# Designing an antibody Fv against bacterial acylphosphatase

Target, bacterial acylphosphatase: MIAKRLRVHGLVQGVGFRFSAMHEARQLGVNGWVRNRLDGSVEIQVEGGADAVNAMMRWAAHGPASARVVRLEVRDEKLEGCKDFSEHATY

Starting Fv, with heavy chain (HC) and light chain (LC) each numbered sequentially: VH: EVQLVESGGGLVQPGGSLRLSCAASGFDSWFDYTNWVRQAPGKGLEWVGQILGSILDYTTHYAESVKGRFTISRDDSKNSLYLQMNSLKTEDTAVYYCARDDIFSGSPFAYWGQGTTVTVSS VL: DIVMTQTPLSLSVTPGQPASISCKSSQSLLFTRRITLLNWVLQKPGQSPQRLIYEVSNRGSGVPDRFSGSGSGTDFTLKISRVEAEDVGVYYCMQDLKGYTFGQGTKLEIK

In silico complex, binder last:
Amino acid sequence: MIAKRLRVHGLVQGVGFRFSAMHEARQLGVNGWVRNRLDGSVEIQVEGGADAVNAMMRWAAHGPASARVVRLEVRDEKLEGCKDFSEHATY
Amino acid sequence: EVQLVESGGGLVQPGGSLRLSCAASGFDSWFDYTNWVRQAPGKGLEWVGQILGSILDYTTHYAESVKGRFTISRDDSKNSLYLQMNSLKTEDTAVYYCARDDIFSGSPFAYWGQGTTVTVSS
Amino acid sequence: DIVMTQTPLSLSVTPGQPASISCKSSQSLLFTRRITLLNWVLQKPGQSPQRLIYEVSNRGSGVPDRFSGSGSGTDFTLKISRVEAEDVGVYYCMQDLKGYTFGQGTKLEIK
Repeated sequence: MIAKRLRVHGLVQGVGFRFSAMHEARQLGVNGWVRNRLDGSVEIQVEGGADAVNAMMRWAAHGPASARVVRLEVRDEKLEGCKDFSEHATY
Repeated sequence: EVQLVESGGGLVQPGGSLRLSCAASGFDSWFDYTNWVRQAPGKGLEWVGQILGSILDYTTHYAESVKGRFTISRDDSKNSLYLQMNSLKTEDTAVYYCARDDIFSGSPFAYWGQGTTVTVSS
Repeated sequence: DIVMTQTPLSLSVTPGQPASISCKSSQSLLFTRRITLLNWVLQKPGQSPQRLIYEVSNRGSGVPDRFSGSGSGTDFTLKISRVEAEDVGVYYCMQDLKGYTFGQGTKLEIK
């Protein structure tokens, strides 16, 4: 079990990114959450097995078809013990 | 250690064909935006084209000057990128580089190979 | 196509002195309200190009802090606060907003 915190920069808000992230996370079997940030980025907490977390990161580097990701920031994070993958309020 | 190594350059006559390769190593499979860039002798840099990764259906884009003559492909099982050049012209004479983004820093063309030289002349 | 125009095309600098290179684009390079897609690349003599600056002002890994980038919209500047002998080469600005285009290059030489 590992956790990563992602910050996705580009044309990533208003393009279905959060909905698509929740869908992808459920397909991959990872837990965590996604939210918009006030700076226009999308923030993602992803928790799970290393292979599944890596697959989620590769997905996040592209997002849905209507997005254009310019930069993906990744850091190691503490496990929060998330039991699902949910949407959090814009912060 | 991340490396990009181009190969396949050489001398060819106008109208001929040549296939370049770019072998990648030290990457953890982040091949999603890989580019060819060329530099004619004594000239500046010119983007040639790109190929996107499997998530983006290996979509390709080309500079107008090479469209219809050059084809970019990739083989992910070999970590390799290819440039098929057909109907070569003398103005295609250049050093050809492969270059890749670093999505984690957001830097386009963060990594460059050493280049391979293509000479098109009679 | 977005045209990138650099000035000067050639620059001769005494070691220890500052240098400044201008880059103008034919269209705004603003992509989102916080992201402008203007980059700088250095090619040292006999070497492959290497990244220098991305998103206007972010230095690539290993790039000394004497290099700085600034600008917005269509007008951008690369500055070297104190030129060193190892800084010799050709500097290119490059946009990646619509396709990829490079400026003509600015050759930096030491007096």

All structures and binding outcomes here are computed, not measured.

## CDR-L1 and the polar contacts

What happens when HC D32K and LC E55Y replace two acidic residues?

Prediction: The design underperforms the starting Fv, our incumbent, in silico. HC Asp32 hydrogen-bonds to target His62, and LC Glu55 forms a salt bridge with target Arg71. Losing either carboxylate may matter, but the new side chains cannot be placed reliably.

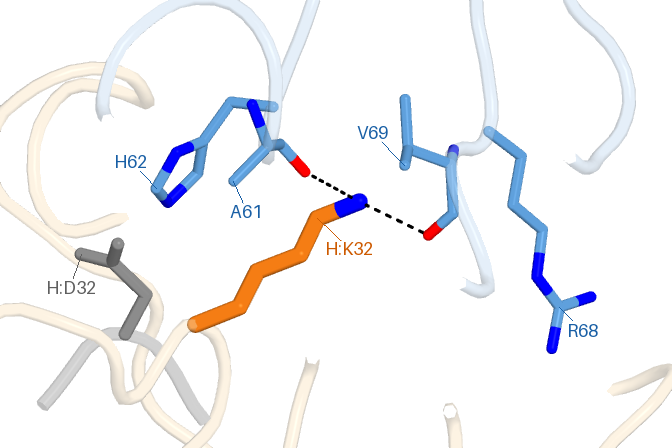
HC D32K near target Ala61, His62, Arg68 and Val69, with the old side chain gray, the new one orange and target residues blue. In every panel, a dashed line is a polar contact in that particular model; the description keeps to bonds found in a majority of the models.

How does CDR-L1 respond to LC R33P, R34P and L37E?

Prediction: The trio is expected to diminish binding. LC Arg33 hydrogen-bonds to the backbone of target Leu38, LC Arg34 rests against target Asp39, and LC Leu37 meets target Val70. No dependable pose emerges. Consecutive prolines may distort the loop, and glutamate is a poor partner for valine.

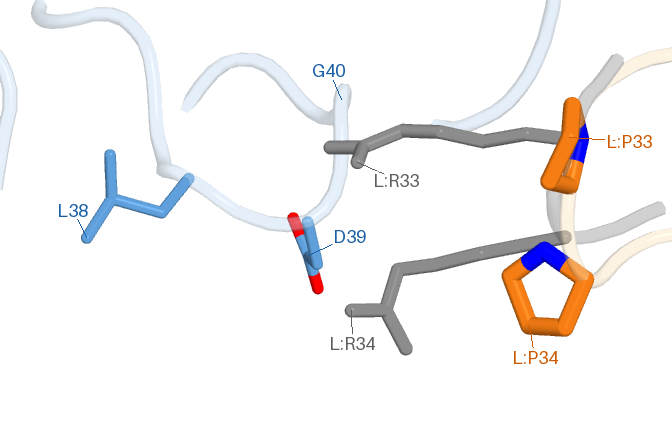
LC R33P and R34P, overlaid on the earlier pose, beside target Leu38, Asp39 and Gly40.

What about LC F31Q with R34Y?

Prediction: This design ranks lower. LC Phe31 lies across target Gly10, Leu11, Arg68 and Val70. Polar glutamine plausibly suits that patch less well, although the new geometry is uncertain and the tyrosine may contribute.

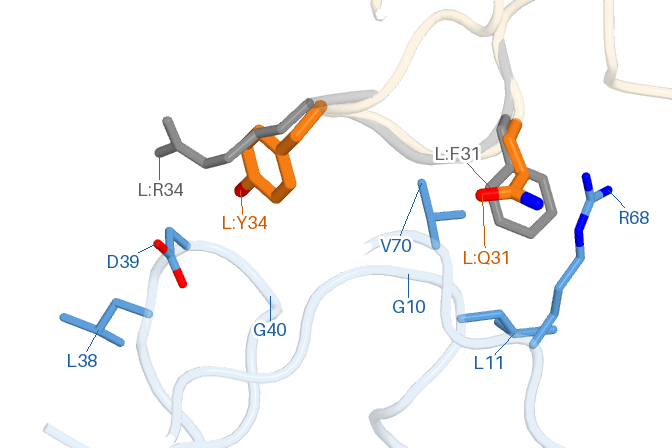
LC F31Q and R34Y on the earlier pose, with target Gly10, Leu11, Asp39 and Val70.

Suppose we combine HC D32Y and LC R33D?

Prediction: The calculation disfavors the pair. Both original residues make hydrogen bonds, to target His62 and Leu38 respectively. The new contacts are unresolved, but LC Asp33 could be repelled by nearby target Asp39.

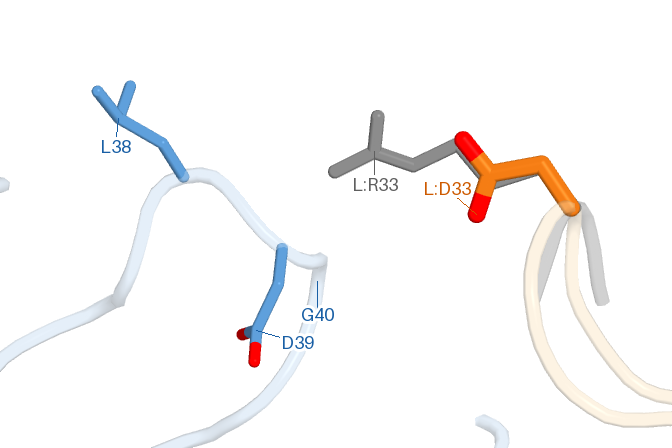
LC R33D superimposed on the earlier pose, near target Leu38, Asp39 and Gly40.

## The heavy chain and the target helix

Where do HC W30E, HC L56F and LC D96N take us?

Prediction: Together they are predicted to boost binding, and this design becomes the incumbent. In CDR-H1, HC Trp30 covers target Met57, Arg58 and Ala61. Its replacement, glutamate, forms a salt bridge with that arginine, while neighboring HC Phe31 takes over the helix patch.

HC Phe56 keeps the leucine's contact with target His62, and LC Asn96 retains a backbone hydrogen bond to target Arg68. Adding a charge pair while keeping the helix covered may explain the gain, though no substitution is tested alone.

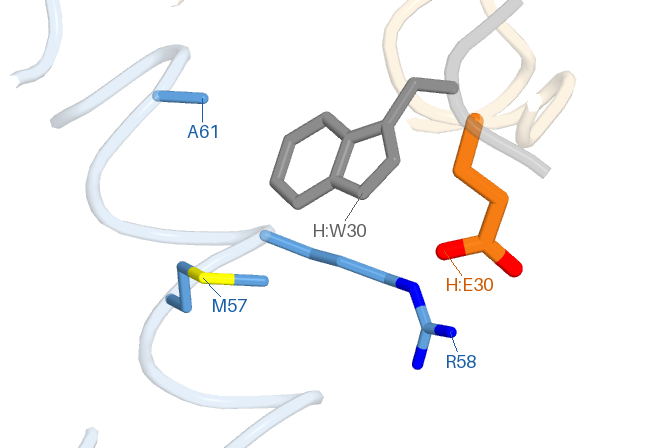
HC W30E beside target Met57, Arg58 and Ala61.

What follows from HC I103M and LC I35N?

Prediction: The design ranks far lower. HC Ile103, in CDR-H3, touches target Ala61 and pairs backbone to backbone with target Leu72, while LC Ile35 contacts target His9. With no trustworthy pose, we can only infer that flexible methionine or polar asparagine replaces the branched side chains poorly.

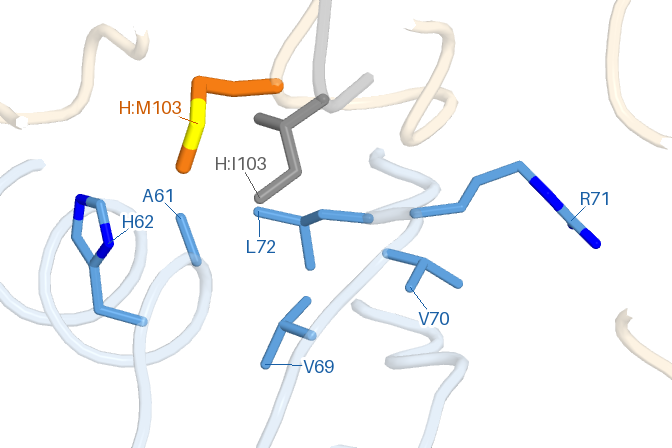
HC I103M on the earlier pose, among target Ala61, Val69, Arg71 and Leu72.

And if HC I103M comes with HC F31L instead?

Prediction: This pairing underperforms in silico. It alters both the phenylalanine covering target Met57, Arg58 and Ala61 and the isoleucine bonded to target Leu72, leaving the binding mode unclear. Methionine recurs in two lower-ranked designs, which casts suspicion on it without isolating it.

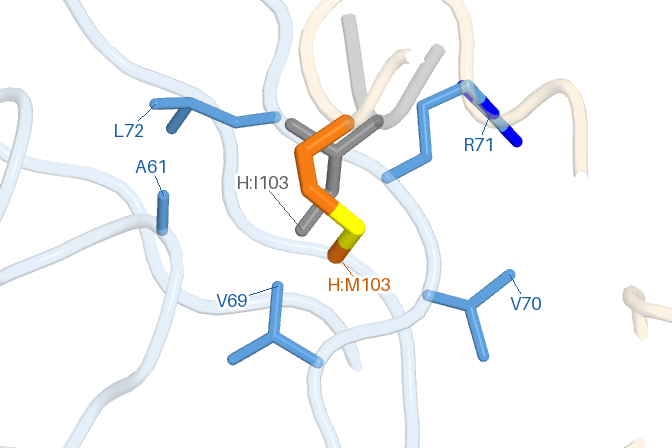
HC I103M with target Ala61 and Val69 through Leu72.

How do the more polar HC F31N and F56H compare?

Prediction: The ranking is essentially unchanged, so the incumbent stays. HC Asn31 gives up the phenylalanine's helix patch and only grazes target His62. HC His56 meets target Ala65 instead of His62, and HC Glu30 loses its packing against target Arg58. The contacts do not explain why this costs so little.

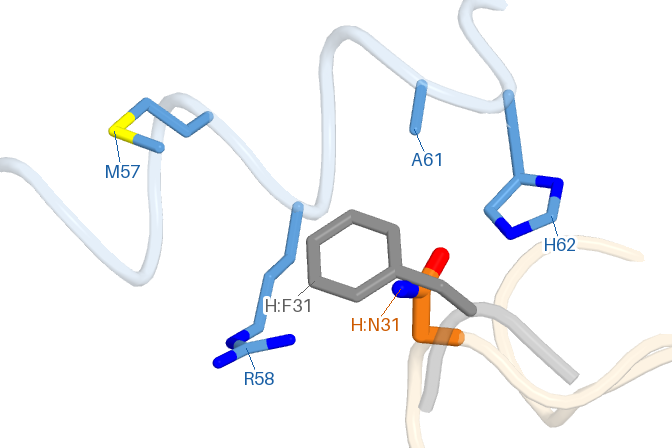
HC F31N near target Met57, Arg58, Ala61 and His62.

## The loops along the target strands

What do two tyrosines, LC F31Y and N96Y, do?

Prediction: They are expected to destabilize the complex substantially. The first adds a hydroxyl to the ring lying against target Leu11 and Val70. The second adds bulk where CDR-L3 makes a backbone hydrogen bond to target Arg68. Crowding is plausible at either site, but no reliable model confirms it.

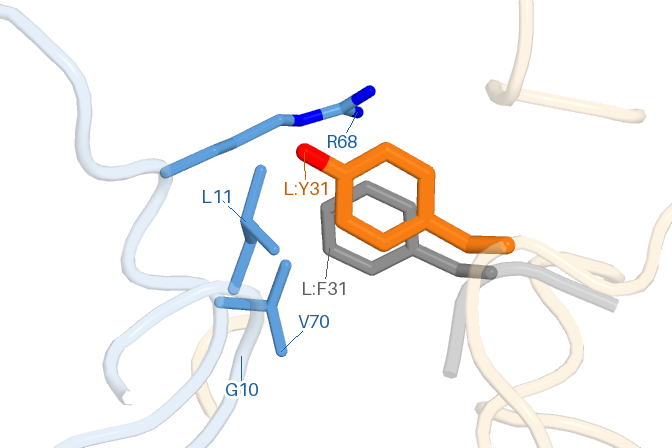
LC F31Y overlaid on the earlier pose, with target Gly10, Leu11, Arg68 and Val70.

What if LC T32R and R34L move an arginine along the loop?

Prediction: The calculation strongly disfavors the move. LC Thr32 sits against target Gly10 and Leu11, where a long arginine may not fit. Leucine also removes the positive charge beside target Asp39. Where the new side chains settle is unknown.

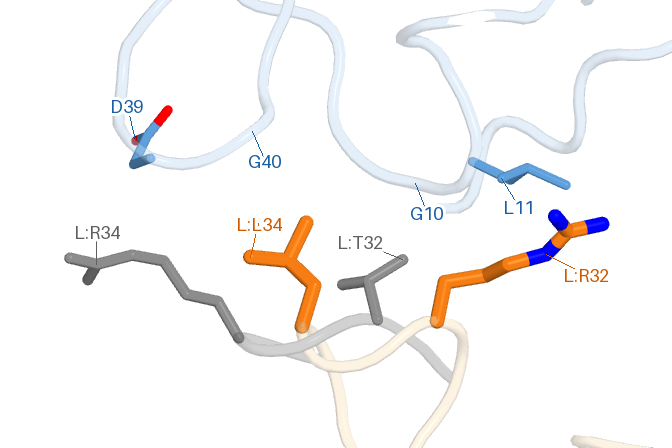
LC T32R and R34L on the earlier pose, near target Gly10, Leu11, Asp39 and Gly40.

How does a design with HC I55F, HC S105G and LC I35M fare?

Prediction: It falls far below the incumbent in rank. Beforehand, HC Ile55 contacts target Arg58, HC Ser105 brushes target Arg71, and LC Ile35 meets target His9. Extra bulk or a looser CDR-H3 could be responsible, but the pose is too uncertain to say.

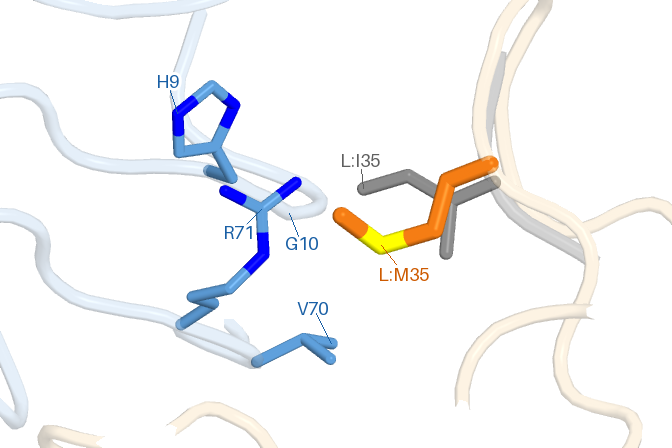
LC I35M beside target His9, Gly10, Val70 and Arg71.

What should we expect from HC D28S with I103Y?

Prediction: Computed binding diminishes sharply. Serine cannot reproduce the salt bridge from HC Asp28 to target Arg58. Tyrosine may be too large where HC Ile103 fits against target Ala61 and Leu72, although its placement is unresolved.

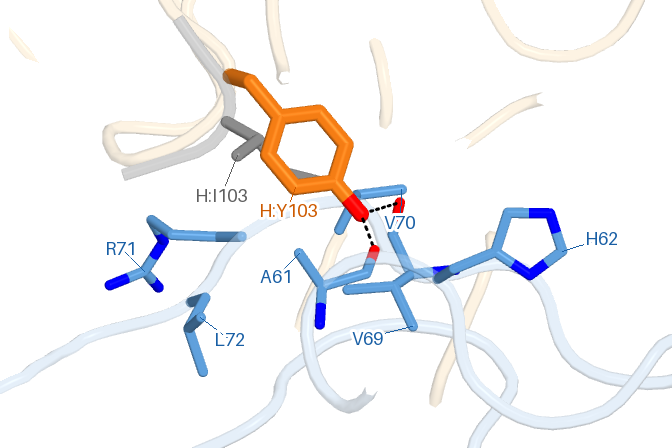
HC I103Y among target Ala61, His62 and Val69 through Leu72.

Where does HC S105G land alongside LC T32V and L37Q?

Prediction: The design greatly underperforms in silico. Valine removes a hydroxyl next to target Gly10 and Leu11, while glutamine replaces a leucine that skims target Arg68 and Val70. HC Ser105 has only a marginal contact. Without a credible new pose, these contacts do not explain so large a drop.

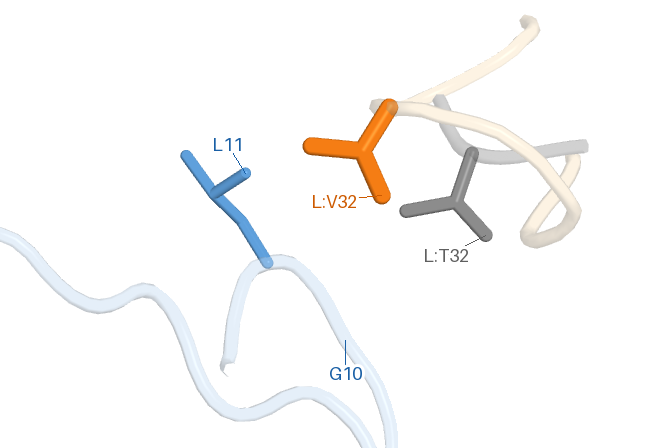
LC T32V superimposed on the earlier pose, beside target Gly10 and Leu11.

What comes of exchanging two phenylalanines, through HC F104G and LC F31N?

Prediction: The exchange is predicted to destabilize the complex severely. HC Phe104 covers target Leu72 and Val74, and LC Phe31 covers the patch around target Leu11. The variant has no well-defined pose, but glycine and asparagine presumably leave these hydrophobic surfaces underfilled.

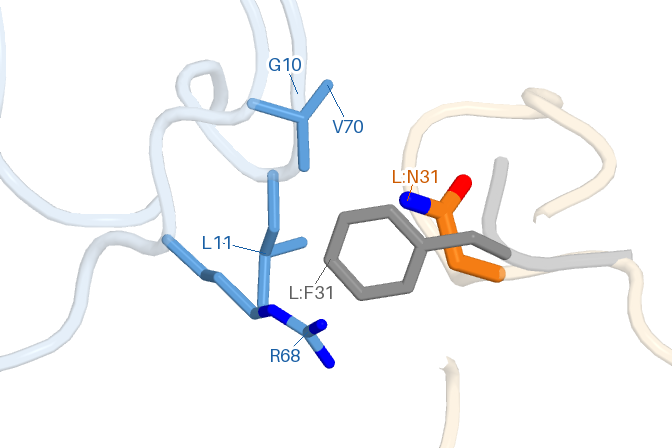
LC F31N on the earlier pose, with target Gly10, Leu11, Arg68 and Val70.

How does LC F31Y behave when paired with LC R33T?

Prediction: This design is heavily disfavored by the calculation. Threonine is probably too short to reach the backbone of target Leu38 as arginine does, and tyrosine again brings a hydroxyl toward target Leu11 and Val70. The modelled arrangement is too doubtful to separate these effects.

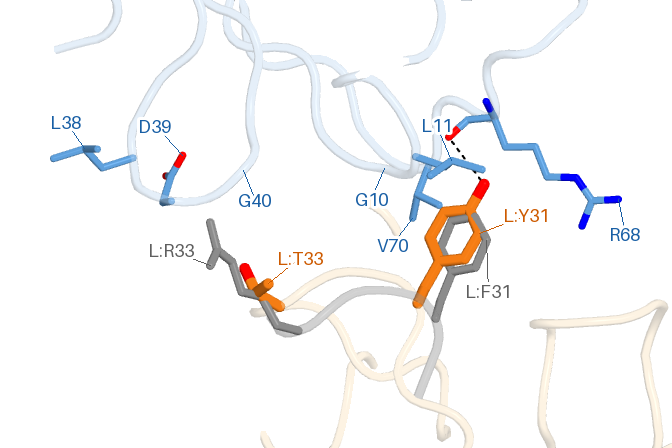
LC F31Y and R33T near target Leu11, Leu38, Asp39 and Val70.

And what of HC F104Y with LC R34T?

Prediction: The design ranks about level with the incumbent and is not carried forward. HC Tyr104 covers target Leu72 and Val74 as phenylalanine does, suggesting that either ring serves. LC Thr34 retains only a glancing contact with target Asp39. Elsewhere, HC Ile103 gains target Val70 and Arg71, while HC Phe31 loses target Met57.

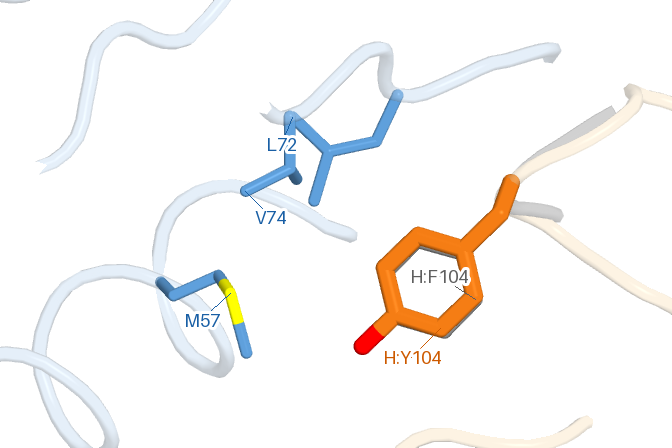
HC F104Y with target Met57, Leu72 and Val74.

## CDR-H2 and position 31 of each chain

What is the effect of the smaller side chains in HC I55V and LC F31L?

Prediction: This design outperforms the incumbent by a wide margin in silico and replaces it. LC Leu31 keeps target Gly10, Leu11 and Arg68 but releases Val70, while HC Ile103 picks up target Val70 and Arg71. HC Val55 loses the isoleucine's contact with target Arg58 and has no steady partner.

The salt bridges from HC Glu30 to target Arg58 and from LC Glu55 to target Arg71 disappear, as does the contact of HC Phe31 with target Ala61. Smaller nonpolar residues may let the loops seat better, but the contacts alone do not account for so large a gain.

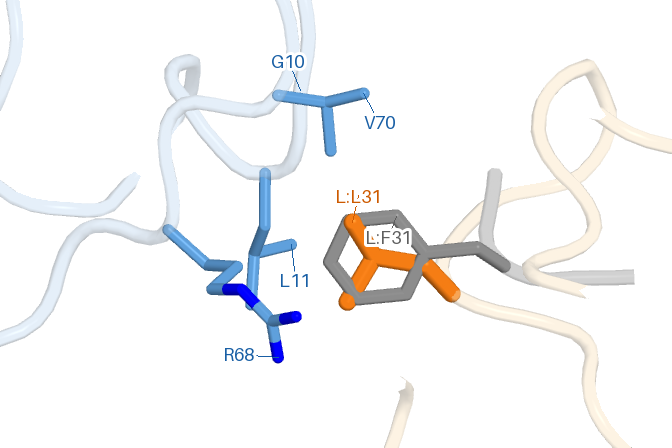
LC F31L beside target Gly10, Leu11, Arg68 and Val70.

What happens with HC F31Y and L52G?

Prediction: The calculation favors the pair, and both substitutions are kept. In the incumbent, HC Phe31 contacts target Met57, Arg58 and Leu72, with a backbone hydrogen bond to target His62. HC Tyr31 instead lies against target Arg58 and Ala61. HC position 52 has no lasting target contact before or after, so any effect of glycine is probably indirect, perhaps through the shape of CDR-H2.

HC Val55 now reaches target Arg58, whose salt bridge with HC Asp28 is lost. HC Tyr33 leaves target His62, and HC Ile103 leaves target Val70. Neither substitution can be credited alone.

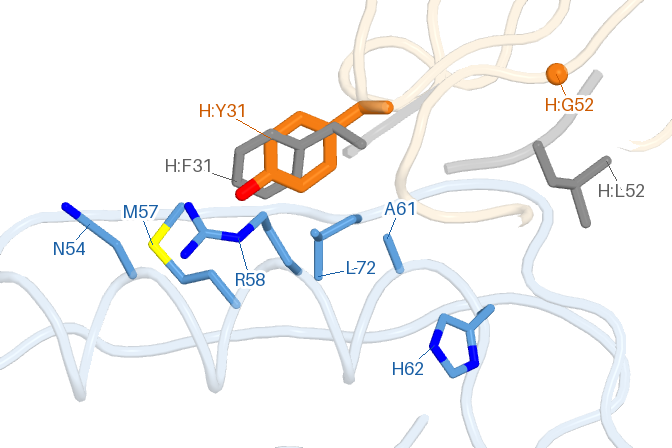
HC F31Y and L52G near target Asn54, Met57, Arg58, Ala61, His62 and Leu72.

## The whole interface

This last design is the best overall, ranking far above the start with a confidently predicted interface. It carries HC W30E, F31Y, L52G, I55V and L56F, plus LC F31L and D96N.

Its sequence: VH: EVQLVESGGGLVQPGGSLRLSCAASGFDSEYDYTNWVRQAPGKGLEWVGQIGGSVFDYTTHYAESVKGRFTISRDDSKNSLYLQMNSLKTEDTAVYYCARDDIFSGSPFAYWGQGTTVTVSS VL: DIVMTQTPLSLSVTPGQPASISCKSSQSLLLTRRITLLNWVLQKPGQSPQRLIYEVSNRGSGVPDRFSGSGSGTDFTLKISRVEAEDVGVYYCMQNLKGYTFGQGTKLEIK

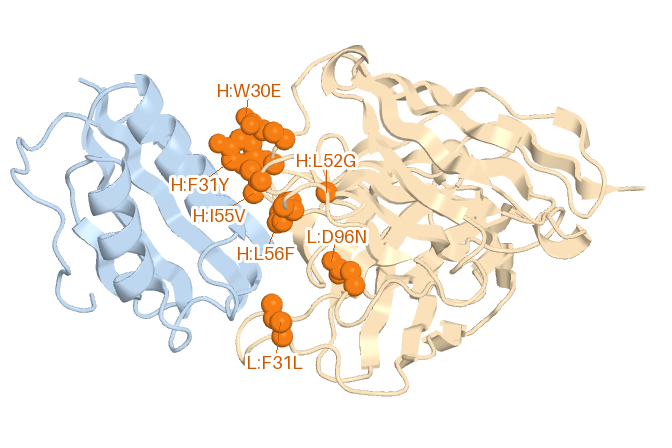
The final complex, with the target pale blue, the binder pale orange and side chains that differ from the start as orange spheres.

So what does this target want from a binder? Along its strands, the predictions favor nonpolar packing and backbone hydrogen bonds. That means isoleucine at HC 103, paired with target Leu72, and an aromatic ring at HC 104 over target Leu72 and Val74. It also means leucine at LC 31 against target Gly10, Leu11 and Arg68, supported by LC Thr32, Ile35 and Leu37. LC Asn96 and Leu97 make backbone hydrogen bonds to target Arg68. LC Arg34 bonds to the backbone of target Leu38 and Asp39, though threonine is tolerated there in one design.

On the helix, the predictions favor HC Glu30, Tyr31, Val55 and Phe56 packed around target Arg58, Ala61 and His62. Fit appears to matter more than charge pairing, since the best design retains no salt bridge to the target.

Because substitutions always come in groups, the cautions are inferences. The predictions disfavor designs with polar side chains or tyrosine at LC 31, methionine or tyrosine at HC 103, glycine at HC 104 or 105, polar or charged residues at LC 37, or consecutive prolines in CDR-L1.